# Reshaping a helical minibinder against a WhiB family regulator

The target is a WhiB family transcriptional regulator from Actinomycetes: MPRTVAMPPMDRPGTDELVVRYRLITRRALLEAAEAVAQCAGRDPELFAMQASPMGDQPNRAERRALAVCAGCPVQPLCLVQDMRENGTAFEVRGVRAGLRQVERRALHLELTRQGLR

The starting minibinder has 63 residues: PSEELKKLKPILAYLILAELELSVIEYYNGGKDKKITRYAKRAKRNVEKAQKIVKEMRKEVEQ

This is the structural model for those sequences.
């Protein structure tokens, strides 16, 4: 699709908004709800484990498929907190999780580390 | 897990998500609009009360 709007703009939070959400969740000792059903759980993990993630802001087809599954998940904010805590460095972050592409998840991980929040 | 527990977990998750969004609303309002602050606090209190009820129901089911 040249030029035209290839996708409608999605209402996606930027890194700063994600940091705010992370801080607010962490401050609330969250938690039995982290046991809540993630809508992406039980899906084929290969769907989310793409080999390449373009550095631009346009997702590839594999990313779009995985993001579509995450779009229906009500617990994305909780999933993201767990994702950031499970990965020790941004380089360990791979694939799509919590409604975010690898590049977005790595950017958030770096910013949380910069702010001393992880 | 029982069928009741399978229903209670998503309810609690949605209540926690609602509480989070209300906290985000308070954060971006920053105290500027007193009506927004007041209604956000009221909603959070009601959500917290609902969370408590669901947690008690979960405890009864797990016994």

The site combines a helical stretch of the target, roughly Asp16 to Gln39, with a nonpolar patch at Pro74, Val75, Pro77 and Leu78. The binder's first helix lies across both, and salt bridges reach target Arg21, Arg28 and Glu32, the last from the second helix.

All structures, and all verdicts on binding, come from computation rather than measurement. Each variant is built on and compared with the parent, the best design so far. Mutations always refer to the binder, and residues of the target are marked as such.

## Along the first helix

For the binder carrying Pro1Glu/Pro10Met, association with the target is predicted to be favored over the starting design. Neither proline has a stable contact, nor does Glu1, but Met10 rests against target Pro74. Further along, Val24 and Tyr27 gain target Leu24, while Leu20 loses target Pro77 and Arg58 its bridge to target Glu32. Methionine plausibly adds nonpolar contact and suits a helix better than proline, though it is not tested alone. This variant becomes the parent.

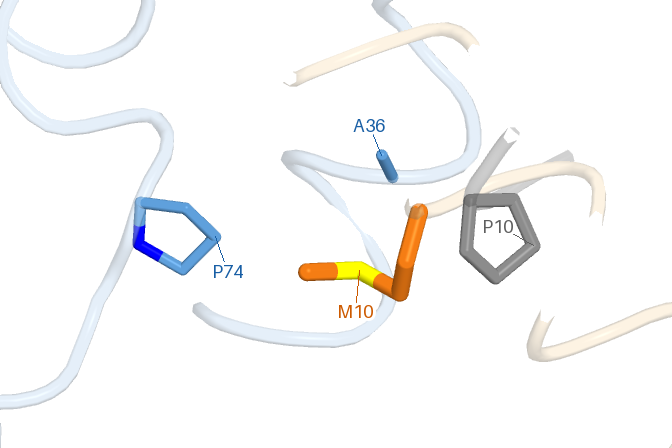
Pro10Met beside target Ala36 and Pro74, with the old side chain gray, the new one orange and target residues blue, as in all close-ups. The close-ups each come from a single predicted structure, whose polar contacts are dashed; a bond that most other predictions lack is treated as absent in the text.

With Lys6Gln/Glu21Ala, predicted affinity decreases. Gln6 only grazes target Gln39, where Lys6 had no lasting contact, and Ala21 cannot keep the salt bridge from Glu21 to target Arg21. The missing charge pair is the likelier cause, and the parent stays.

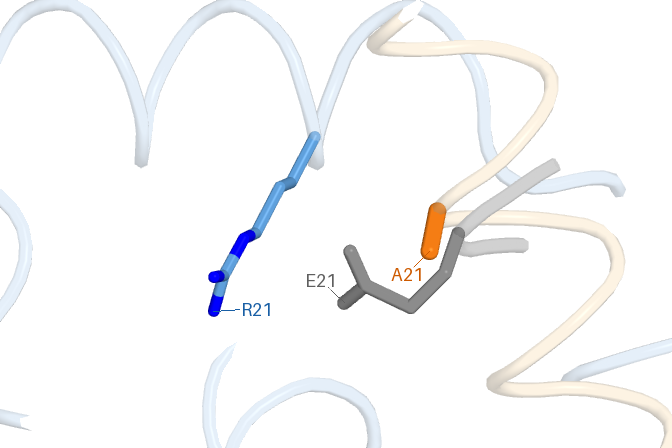
Glu21Ala near target Arg21.

After Tyr14Thr/Leu20Ala/Tyr27Phe/Lys55Leu, the binder is expected to hold the target far more loosely than the parent does. No reliable complex emerges. In the parent, Tyr14 covers target Pro74, Leu20 meets target Leu24 and Ile25, Tyr27 lies on target Val20 and Leu24, and Lys55 pairs with target Glu32. Shrinking nonpolar contacts while removing a charge may be too much at once.

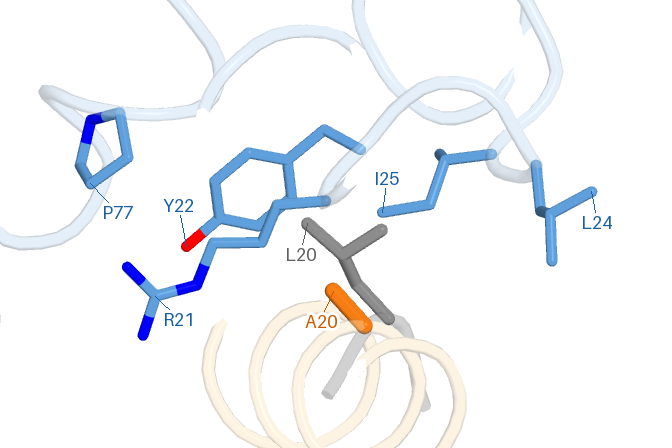
Leu20Ala among target Arg21, Leu24, Ile25 and Pro77.

When Met10Pro/Tyr14Phe/Leu20Asn/Lys41Glu is introduced, modelled binding declines sharply, and the binder's placement becomes uncertain. Proline replaces the methionine that reached target Pro74, and polar asparagine replaces a leucine facing target Leu24 and Ile25. Either could hurt, but their effects cannot be separated from those of the other two mutations.

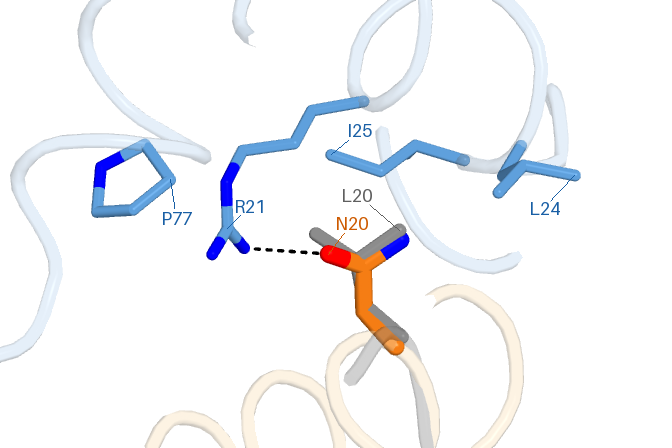
Leu20Asn among target Arg21, Leu24, Ile25 and Pro77.

For Tyr28Ala, the computed association is disfavored relative to the parent. Tyr28 only brushes target Glu17 and Val20, and alanine loses even that. Such light contact hardly explains the result; the ring may also support the binder's own fold.

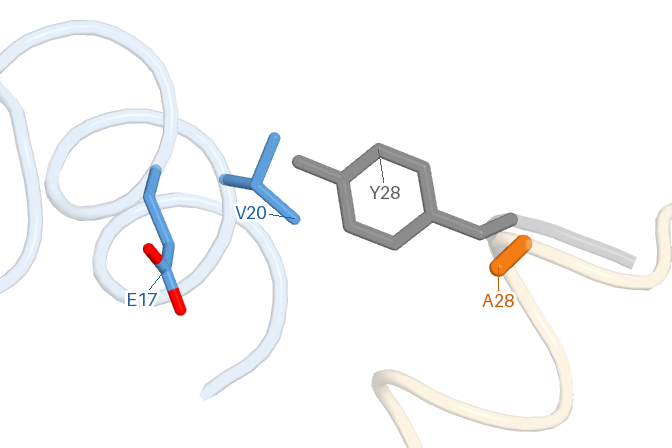
Tyr28Ala near target Glu17 and Val20.

With Leu20Tyr/Val24Leu/Tyr27Ile/Tyr28Ile, affinity is predicted to fall steeply, and no dependable binding arrangement remains. The original residues together cover the surface around target Val20, Leu24 and Ile25. The replacements are still largely hydrophobic, which suggests that this surface needs matching shapes as well.

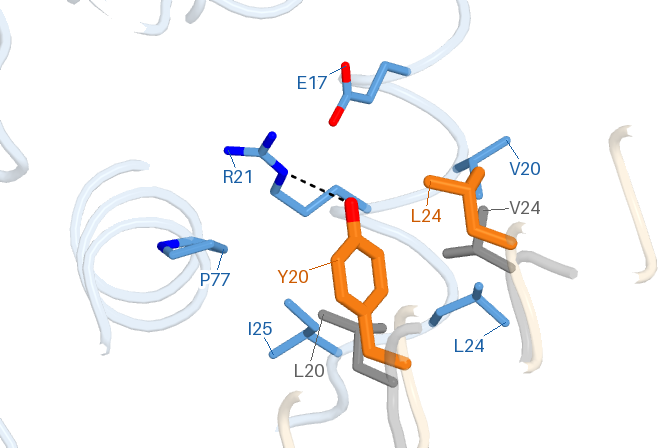
Leu20Tyr and Val24Leu opposite target Val20, Arg21, Leu24 and Ile25.

After Lys9Phe/Ile16Val/Leu17Met/Lys55Leu, the modelled grip is looser than the parent's, and the binder shifts position. Phe9 trades a salt bridge with target Glu35 for packing on target Glu35, Ala36, Val37 and Val75. Val16 loses the hold Ile16 had on target Ala29, Glu32, Ala33 and Leu78. Met17 keeps target Pro77 but exchanges target Leu78 for Pro74, and Leu55 gives up the bridge to target Glu32. The gains apparently do not repay the losses.

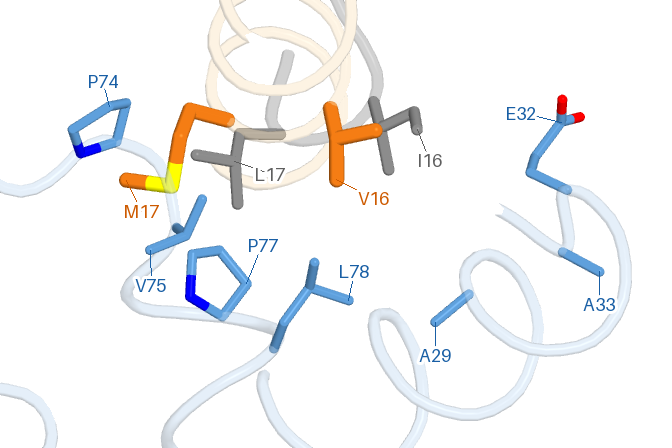
Ile16Val and Leu17Met near target Ala29, Ala33, Pro74, Pro77 and Leu78.

When Ser23Ile is introduced, predicted binding declines greatly. Serine just skims target Leu24, whereas isoleucine presses against it. However, binder Leu20 and Val24 both lose that same leucine, and Ile16 loses target Ala29. The larger side chain seems to prop the helix away from the surface.

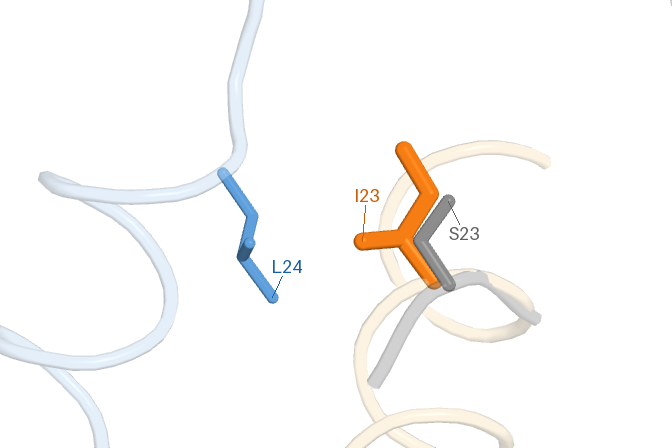
Ser23Ile beside target Leu24.

## Around target Glu32, Glu35 and Ala36

For the binder carrying Lys9Ile, predicted association is favored over the parent. The lysine's salt bridge to target Glu35 disappears, but Ile9 nestles against target Glu35 and Ala36, and Met10 now reaches target Ala36 too. An exposed salt bridge competes with water, so compact nonpolar packing may be worth more here. Ile9 is carried forward.

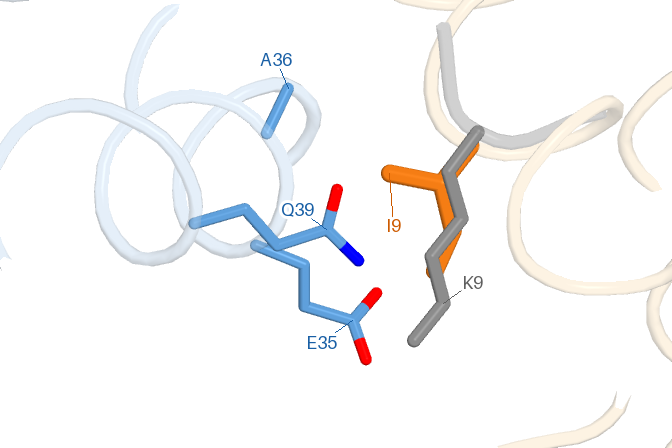
Lys9Ile near target Glu35, Ala36 and Gln39.

With Lys6Arg/Gln51Lys, affinity will probably decrease. Arg6 loses a faint contact with target Gln39. Unlike the glutamine, Lys51 bridges to target Glu32, but it also approaches the positive target Arg28. Leu17 gains target Pro74, while Met10, Ile16 and Leu20 lose target Ala36, Ala29 and Leu24 respectively. That lost packing may outweigh the new bridge, and the parent is retained.

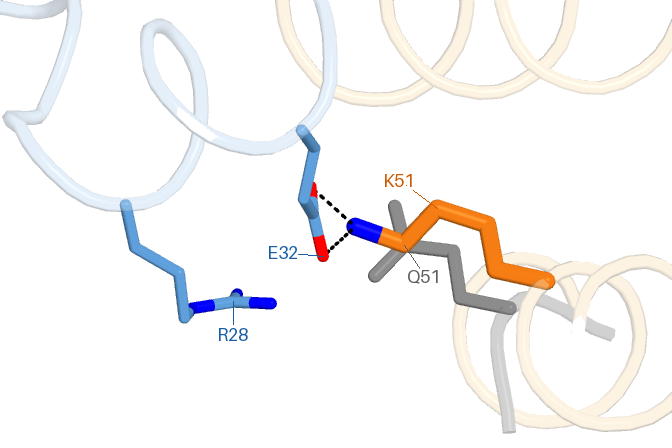
Gln51Lys near target Arg28 and Glu32.

After Glu1Arg/Ile9Trp/Val24Ile/Lys55Arg, the binder is predicted to hold on more loosely than the parent. Arg1 escapes the like charge of target Glu35 but forfeits the hydrogen bond Glu1 now makes to target Gln39. Trp9 lies on target Glu35 and Gln39, leaving Ala36. Ile24 and Arg55 keep their predecessors' partners, and Leu12 gains target Glu32. Tryptophan may fit less snugly than isoleucine, although no mutation is isolated.

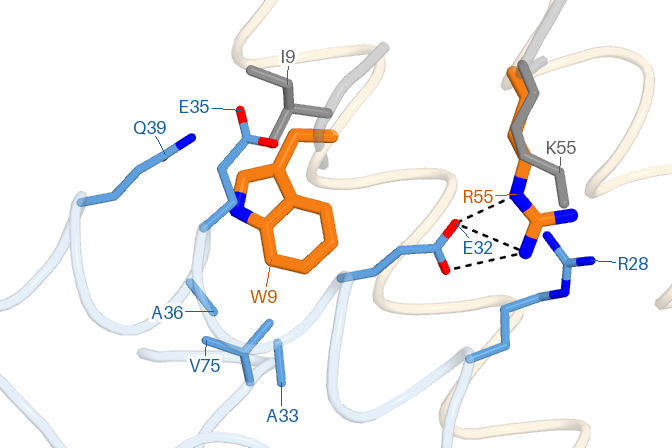
Ile9Trp and Lys55Arg near target Arg28, Glu32, Glu35, Ala36 and Gln39.

## The charged flanks and the middle of the interface

When Lys6Ser/Glu21Phe/Tyr27Phe/Arg58His is introduced, computed binding drops heavily, with no trustworthy docked structure. In the parent, Glu21 pairs with target Arg21, and Arg58 with target Glu35. Phenylalanine and mostly neutral histidine are poor substitutes for those charges, a plausible source of the decline.

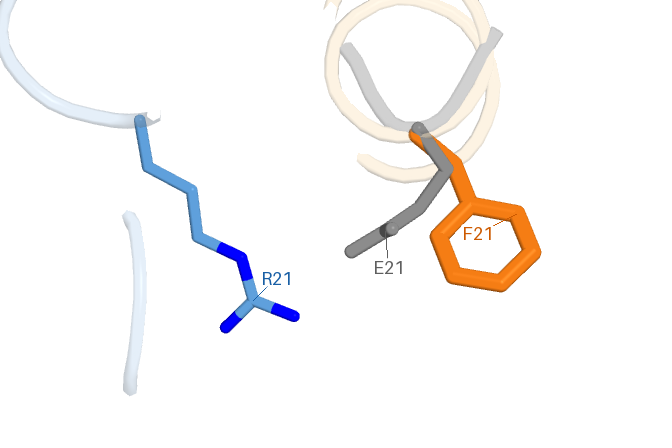
Glu21Phe near target Arg21, with the variant laid onto the earlier design's pose.

For the binder carrying Tyr14Met/Ile16Ala/Gln51Lys/Glu62Arg, association is computed to be favored over the parent. Met14 keeps the tyrosine's contact with target Pro74. Ala16 retains target Ala29 but releases Glu32 and Ala33, which binder Leu12 and Ala13 respectively take up. Lys51 bridges to target Glu32 despite nearby target Arg28, and Arg62 pairs with target Glu35, where Glu62 had no partner. The small alanine may let the helix settle closer while the new charges secure the flank. Lys51 also appeared in a losing variant, so credit belongs to the combination, which becomes the parent.

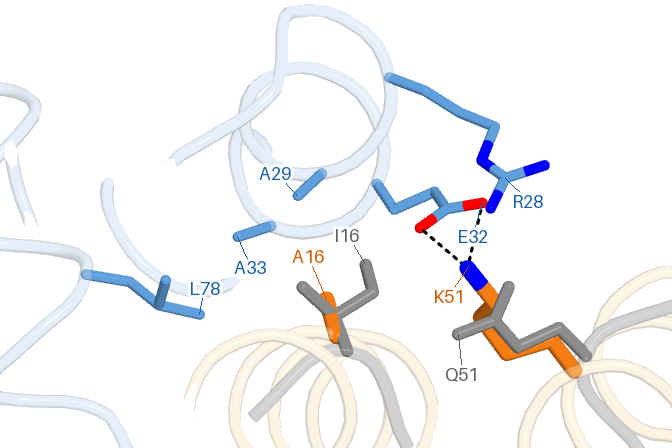
Ile16Ala and Gln51Lys near target Arg28, Ala29, Glu32 and Ala33.

With Leu12Ile/Glu19Gln/Glu21Arg/Glu48Asp, expected affinity decreases greatly, and the complex cannot be placed with confidence. In the parent, Leu12 leans on target Glu32, and both Glu19 and Glu48 pair with target Arg28. The variant neutralizes one of these acids and shortens the other, and sets a positive charge opposite target Arg21. Lost charge complementarity is a reasonable explanation.

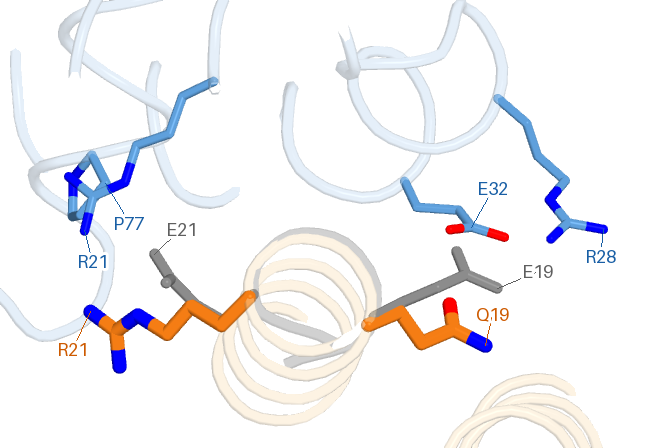
Glu21Arg and Glu19Gln near target Arg21, Arg28 and Glu32, with the variant laid onto the earlier design's pose.

After Glu1Arg/Leu12His/Glu21Gln/Glu48Asp, the predicted hold is much looser than the parent's, again without a credible binding mode. Glutamine keeps the size of Glu21 but not the charge that attracts target Arg21. Histidine makes the contact with target Glu32 more polar, and aspartate may fall short of target Arg28. Any relief from removing the acid near target Glu35 appears insufficient.

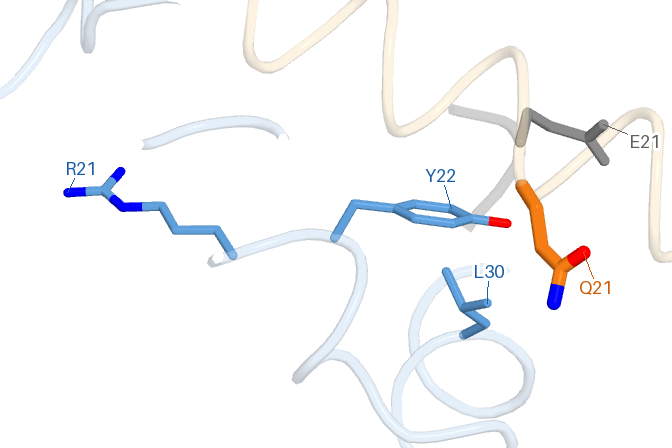
Glu21Gln near target Arg21, Tyr22 and Leu30.

When Ser23Leu is introduced, modelled binding declines severely, leaving the binder's position unresolved. Leucine, like isoleucine earlier, adds bulk where serine only skims target Leu24. Both single mutations suggest that there is little room here.

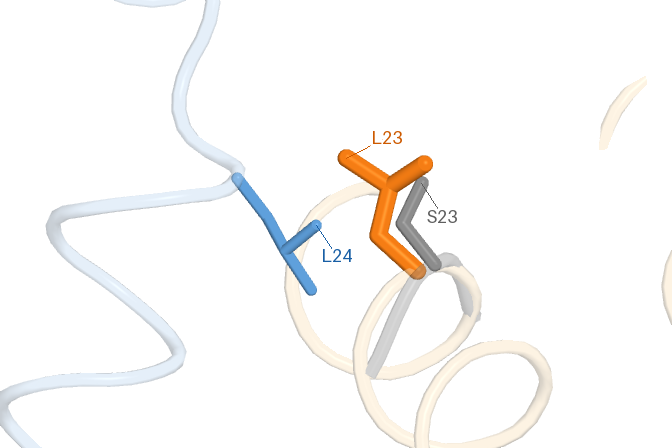
Ser23Leu beside target Leu24, with the variant laid onto the earlier design's pose.

For Ala16Leu, predicted association is disfavored relative to the parent. Leucine reaches beyond target Ala29 to Glu32 and Ala33, but binder Leu12 and Ala13 lose those same residues. Lys6 gains target Gln39, apparently without making up the difference. In this background, a small residue at 16 seems to let its neighbors pack better.

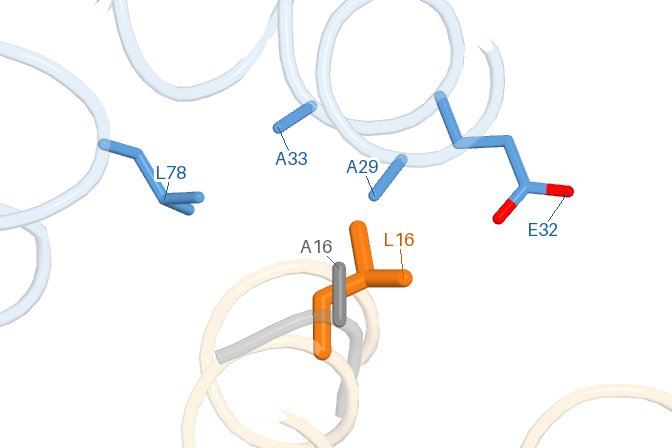
Ala16Leu among target Ala29, Glu32, Ala33 and Leu78.

## What the target asks of a binder

The best design carries Pro1Glu/Lys9Ile/Pro10Met/Tyr14Met/Ile16Ala/Gln51Lys/Glu62Arg. It has a confidently modelled interface and is predicted to bind far better than the starting design.

Its sequence is: ESEELKKLIMILAMLALAELELSVIEYYNGGKDKKITRYAKRAKRNVEKAKKIVKEMRKEVRQ

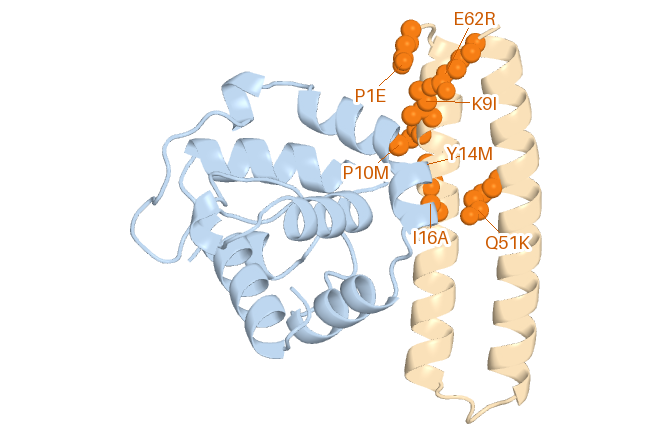
The final complex, with the target pale blue, the binder pale orange and side chains that differ from the start as orange spheres.

The predictions favor a closely fitted nonpolar face on the binder's first helix. Ile9 and Met10 cover target Ala36, while Met10, Met14 and Leu17 span the target patch from Pro74 to Leu78. Small Ala13 and Ala16 face target Ala33 and Ala29. Leu20, Val24 and Tyr27 gather around target Leu24, with Tyr28 worth keeping at the edge.

Around this face, the models favor complementary charges: Glu21 for target Arg21, Glu19 and Glu48 for target Arg28, Lys51 and Lys55 for target Glu32, and Arg58 and Arg62 for target Glu35. Every variant that replaces Leu20 or Glu21 fares worse, though always alongside other mutations.

The clearest things to avoid, from single mutations, are bulky hydrophobic residues at binder position 23, leucine in place of Ala16, and trimming Tyr28 to alanine. Above all, the predictions favor side chains that add contact without displacing their neighbors from the target.